# Fitting a Minibinder to a Charged Surface

How does a small protein grip a surface rich in lysine and aspartate? Charged groups are comfortable in water, and burying them costs energy unless they find partners. The nonpolar surface scattered among them, including the carbon stems of the lysines, must be covered without stranding those charges.

Our target is a bacterial DUF3870 domain-containing protein: MEPYEKNTIYVVGDAKTAVNNPITLQFSAYFIAFVIDAENEIIIDAGASTTIMVTNQFVRSLFTGYSMKLGAEPMIEEINRRYHGSSQKAMIVAWKDAYKKYQQIKNPDSFKPID

We start from a 94-residue minibinder: SKFRLKIKAAMDGEDLAIAVTVRDEDGKVAVIRMFVAEDDDGELYYSIYGVYVENPDALAVARRTVAGLDLQALLDAAKASPDGSVTIEVANVN

Every structure and every change in binding described here is computed rather than measured. Each mutant of the binder is compared with the parent sequence, the best design so far, and only improvements carry forward.

## 1. Position 43

What happens if we remove a charge from strand 4, with E to Q at position 43? Predicted affinity rises. The glutamate has no steady partner, whereas glutamine rests against target T17, perhaps because a neutral amide sheds water more easily. Binder K6 also gains a salt bridge to target D115. This mutant becomes the parent sequence.

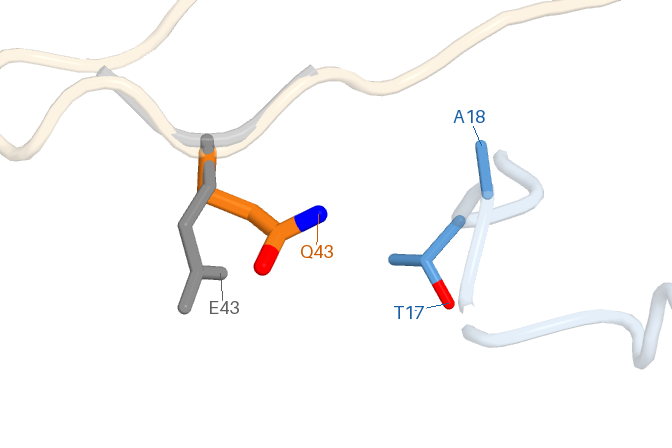
E to Q at position 43 beside target T17 and A18, with the old side chain gray, the new one orange and target residues blue. In every panel, a dashed line is a polar contact in that particular model; the text follows the consensus of the predictions, so the two can differ.

## 2. Position 35

What about F to L at position 35, on strand 3? Predicted affinity falls. Phenylalanine spans V93, K96, D97 and K100 on a target helix, while leucine keeps only K96. Both are hydrophobic, so the breadth of the ring probably matters.

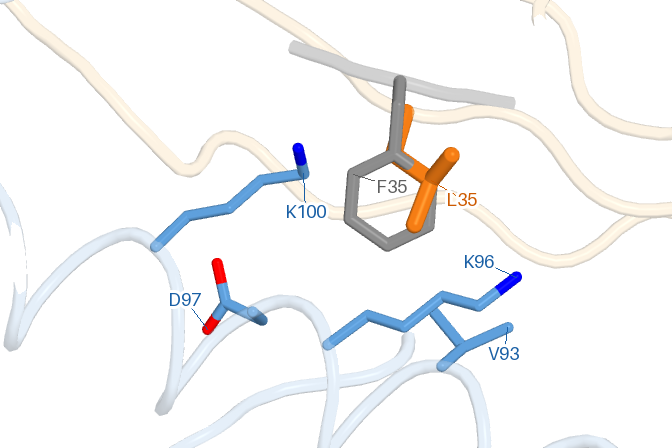
F to L at position 35, with target V93, K96, D97 and K100.

## 3. Positions 45 and 48

How does strand 4 take Y to W at position 45 with I to Y at position 48? Predicted affinity holds about level. Tryptophan trades target K89 for A15 and K16 while keeping T17, A90 and V93, and residue 48 still only grazes the target. Contacts with target I23 and Q26 disappear elsewhere, possibly offsetting any gain.

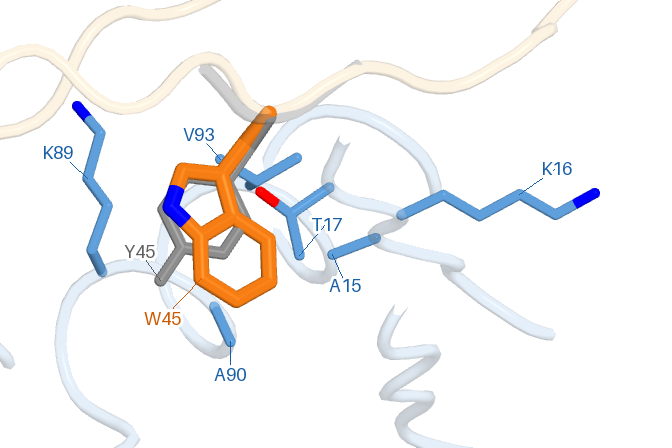
Y to W at position 45, with target A15, K16, T17, K89, A90 and V93.

## 4. Positions 35 and 45

What if we exchange two rings, F to W at position 35 and Y to H at position 45? Predicted affinity falls sharply. The original rings together cover the target helix from K89 to K100, but the mutant cannot be placed reliably. We can neither read its contacts nor blame one mutation.

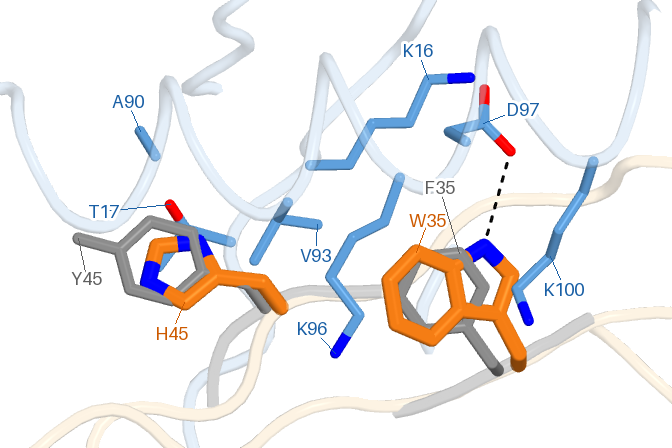
F to W at position 35 and Y to H at position 45, with target K16, T17, A90, V93, K96, D97 and K100.

## 5. Positions 29 and 75

What follows from V to A at position 29 and L to I at position 75? Predicted affinity scarcely moves. On strand 3, valine leans on target P113, which alanine merely brushes, though binder R23 now reaches that proline and may compensate. Residue 75, in helix 2, has no lasting target contact either way.

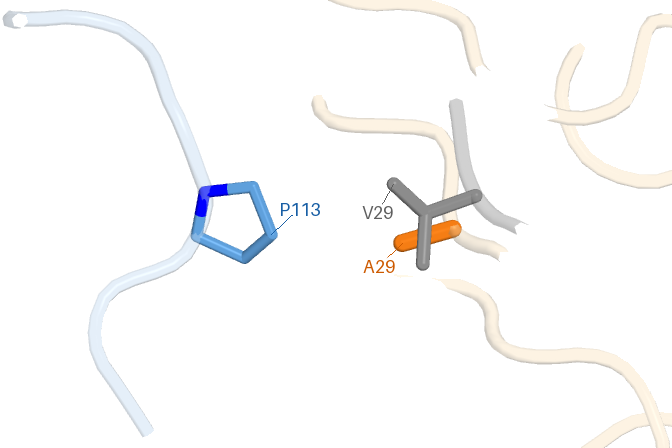
V to A at position 29, with target P113.

## 6. Positions 35 and 44

What do you expect from F to W at position 35 with L to E at position 44? The pair lowers predicted affinity. Tryptophan keeps phenylalanine's partners and adds a hydrogen bond to target D97, while residue 44, on strand 4, stays marginal. Nearby, binder Y45 loses target K89, and binder Y46 loses target I23 and Q26. Either mutation could be responsible.

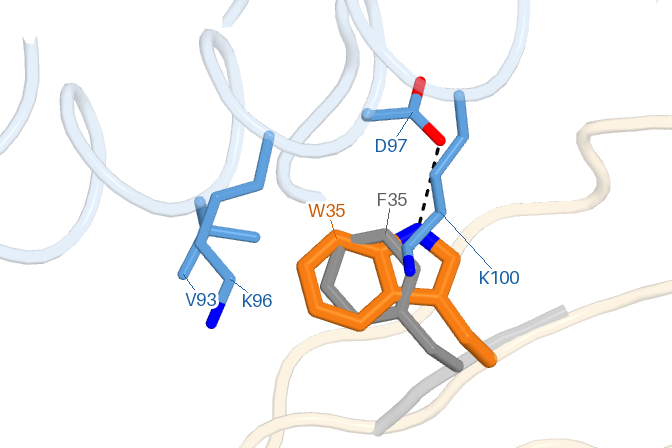
F to W at position 35, with target V93, K96, D97 and K100.

## 7. Position 48

How does a positive charge fare, with I to K at position 48? Predicted affinity falls steeply. Isoleucine only skims target D97 and K101, yet the lysine mutant yields no trustworthy arrangement of the complex. Repulsion from target lysines or a disturbed binder strand is plausible, but contacts cannot settle it.

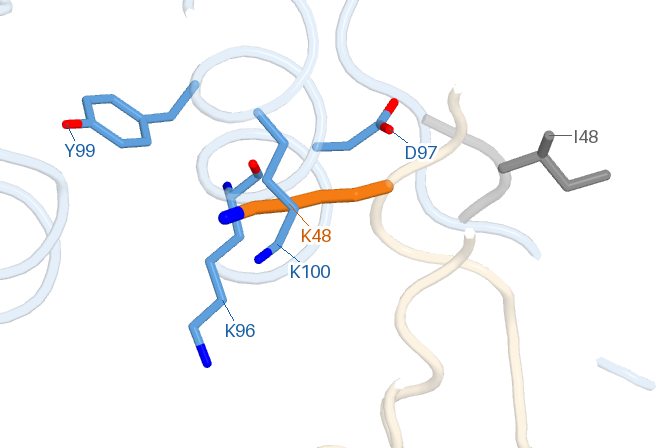
I to K at position 48, laid onto the parent sequence's pose, with target K96, D97, Y99 and K100.

## 8. Position 37

What does removing a methyl from strand 3 do, with A to G at position 37? Predicted affinity falls. Alanine lightly touches target K89 and V93, and glycine loses the touch on V93. Glycine's flexibility may also loosen the strand.

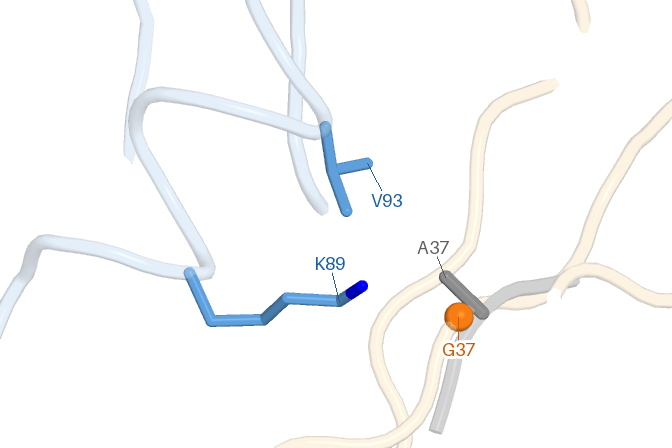
A to G at position 37, with target K89 and V93.

## 9. Position 37 again

And the opposite direction, A to I at position 37? Here predicted affinity falls a long way. Isoleucine presses against target K89, V93 and K96, reaching further than alanine, but binder Y46 and L71 lose target I23. The bulk may shift the binder's seating, so added local contact need not help the whole.

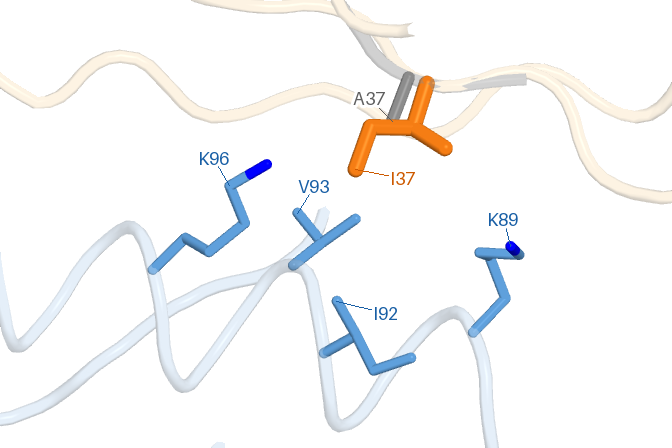
A to I at position 37, with target K89, I92, V93 and K96.

## 10. Position 69

What happens in a loop, with L to M at position 69? Predicted affinity is essentially unchanged. Leucine's backbone hydrogen bonds to that of target I23, whereas methionine makes no stable contact. That bond appears dispensable.

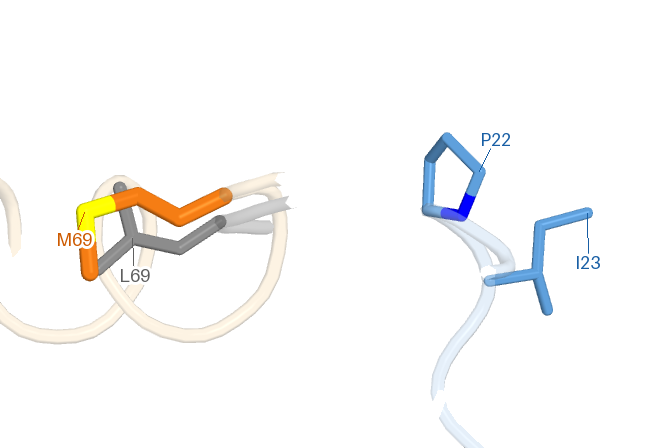
L to M at position 69, with target P22 and I23.

## 11. Position 31

How does strand 3 respond to V to Q at position 31? Predicted affinity rises. Glutamine retains valine's contact with target P113 and adds a hydrogen bond to the backbone of I114. Binder R33 also gains contacts with target S110 and I114. A loop often leaves backbone groups available, which may explain why a long, polar side chain suits it. The parent sequence now carries Q43 and Q31.

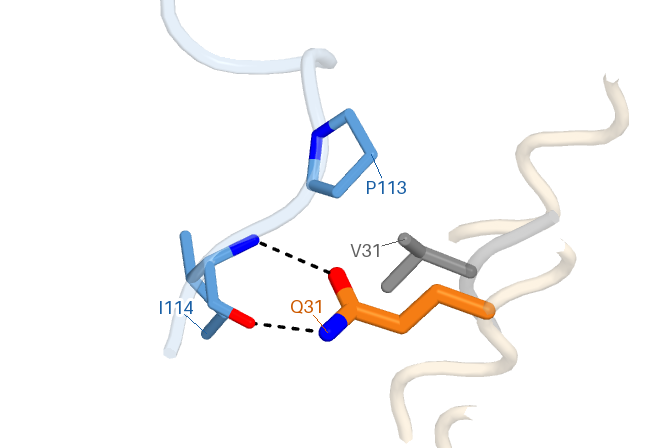
V to Q at position 31, with target P113 and I114.

## 12. Positions 31 and 48

What of Q to I at position 31 together with I to N at position 48? There is a large fall in predicted affinity. Isoleucine keeps target P113, but its side chain cannot hydrogen bond to I114. Asparagine at 48 remains at the fringe of the interface and is generally a poorer strand former. Both mutations may contribute.

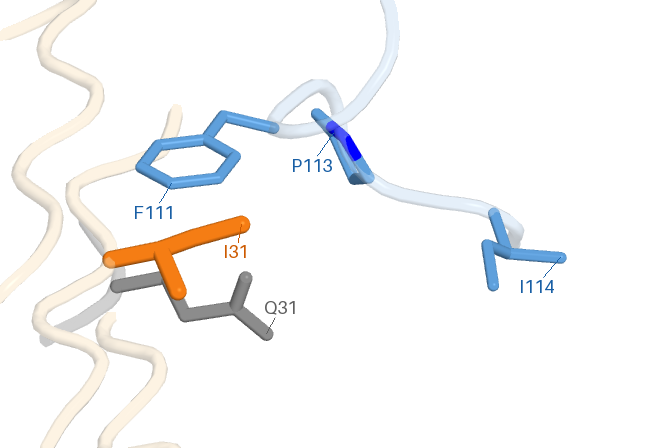
Q to I at position 31, with target F111, P113 and I114.

## 13. Position 90

What does V to K at position 90 do on strand 5? Predicted affinity stays about where it is. Neither side chain steadily meets the target, so the new charge probably remains in water.

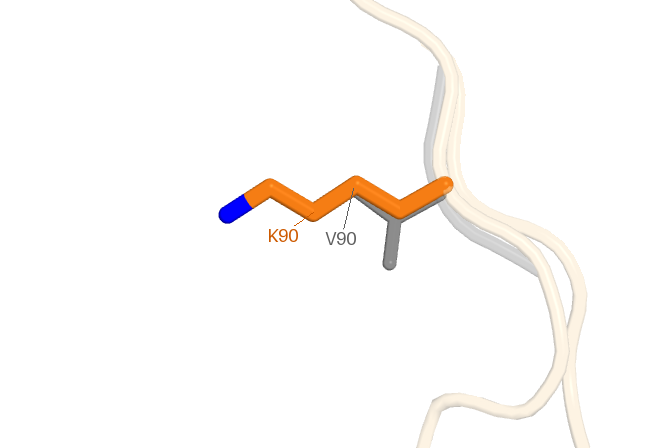
V to K at position 90, with no target residue close enough to draw.

## 14. Position 12

What if strand 1 gains a ring, through D to W at position 12? Predicted affinity falls. Tryptophan lies against target K100, which aspartate hardly reaches, but binder Q31 and R33 both let go of target I114. Those losses, or the removal of a negative charge near lysine, may outweigh the added contact.

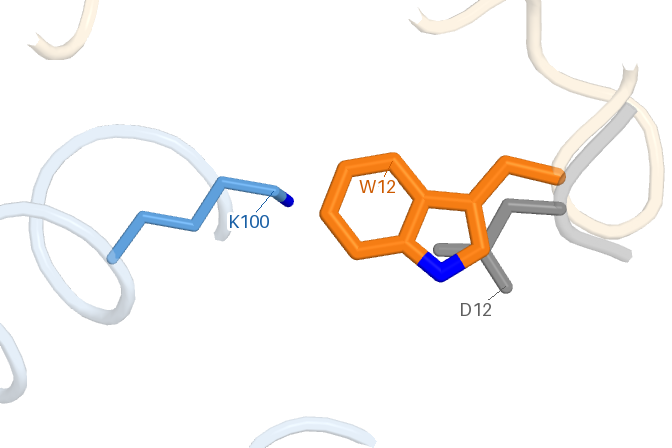
D to W at position 12, with target K100.

## 15. Position 48 again

Where does I to V at position 48 leave us? At much the same predicted affinity. Both residues make only glancing contact with target D97 and K101. Both are also nonpolar, beta-branched strand formers, which may be what this position needs.

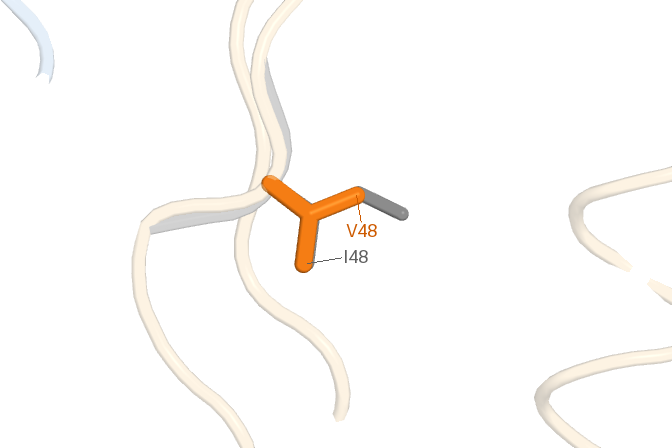
I to V at position 48, with no target residue close enough to draw.

## 16. Positions 47 and 50

What if a hydroxyl moves along strand 4, with S to A at position 47 and G to S at position 50? Predicted affinity rises. Alanine gives up a hydrogen bond to the backbone of target D14 but stays against D97. Serine 50 hydrogen bonds to target Q104, which glycine only brushes, and binder Y49 gains target F111. The new bond may help, though neither mutation is tested alone. Both join the parent sequence.

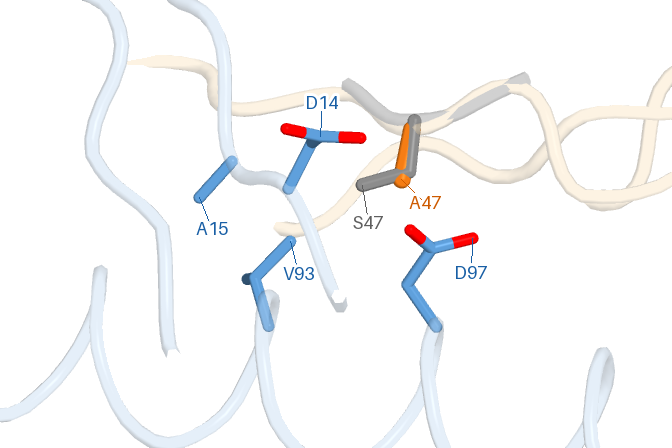
S to A at position 47, with target D14, A15, V93 and D97.

## 17. Positions 29 and 48

How do V to R at position 29 and I to Y at position 48 combine? Together they lower predicted affinity. Arginine keeps target P113 and adds a salt bridge to D115, while tyrosine, unlike isoleucine, settles against target K16. Binder Y45 loses target T17, but the contacts do not clearly explain the decline or assign it to either mutation.

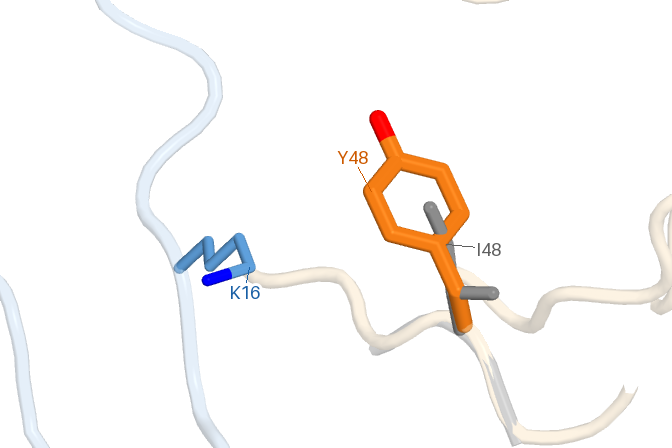
I to Y at position 48, with target K16.

## What this target wants

The best design is mutant 16, with predicted affinity far above the start. It carries V to Q at position 31, E to Q at position 43, S to A at position 47 and G to S at position 50.

Its sequence is: SKFRLKIKAAMDGEDLAIAVTVRDEDGKVAQIRMFVAEDDDGQLYYAIYSVYVENPDALAVARRTVAGLDLQALLDAAKASPDGSVTIEVANVN

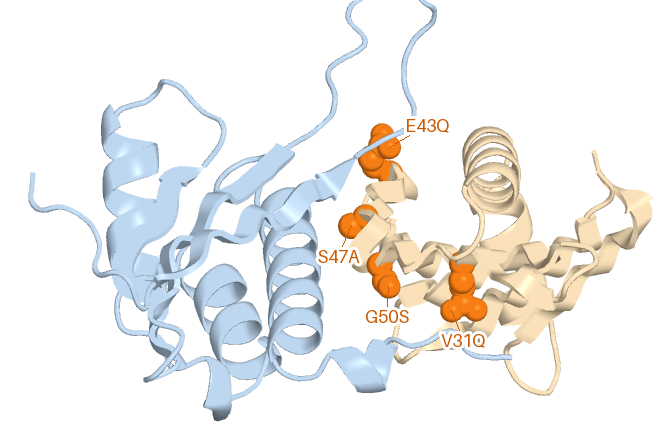
The final complex, with the target pale blue, the binder pale orange and side chains that differ from the start as orange spheres.

The predictions favor an interface carried by binder strands 3 and 4. Aromatic F35 and Y45 cover the target helix, including its lysine stems, while binder Y46 pairs its backbone with target K16. Around them, binder D15 and R23 form salt bridges with target K96 and D115, respectively.

They also favor neutral polar side chains in particular places: glutamine at 43, glutamine at 31 to reach the target loop's backbone, and serine at 50, together with alanine at 47, to meet target Q104. Position 37 does best with alanine, and position 48 with isoleucine or valine.

The predictions argue against shrinking the ring at 35 to leucine, putting glycine or bulk at 37, lysine at 48, or tryptophan at 12. Several mutants add contacts and still lose predicted affinity, so judge each new contact alongside what happens across the rest of the interface.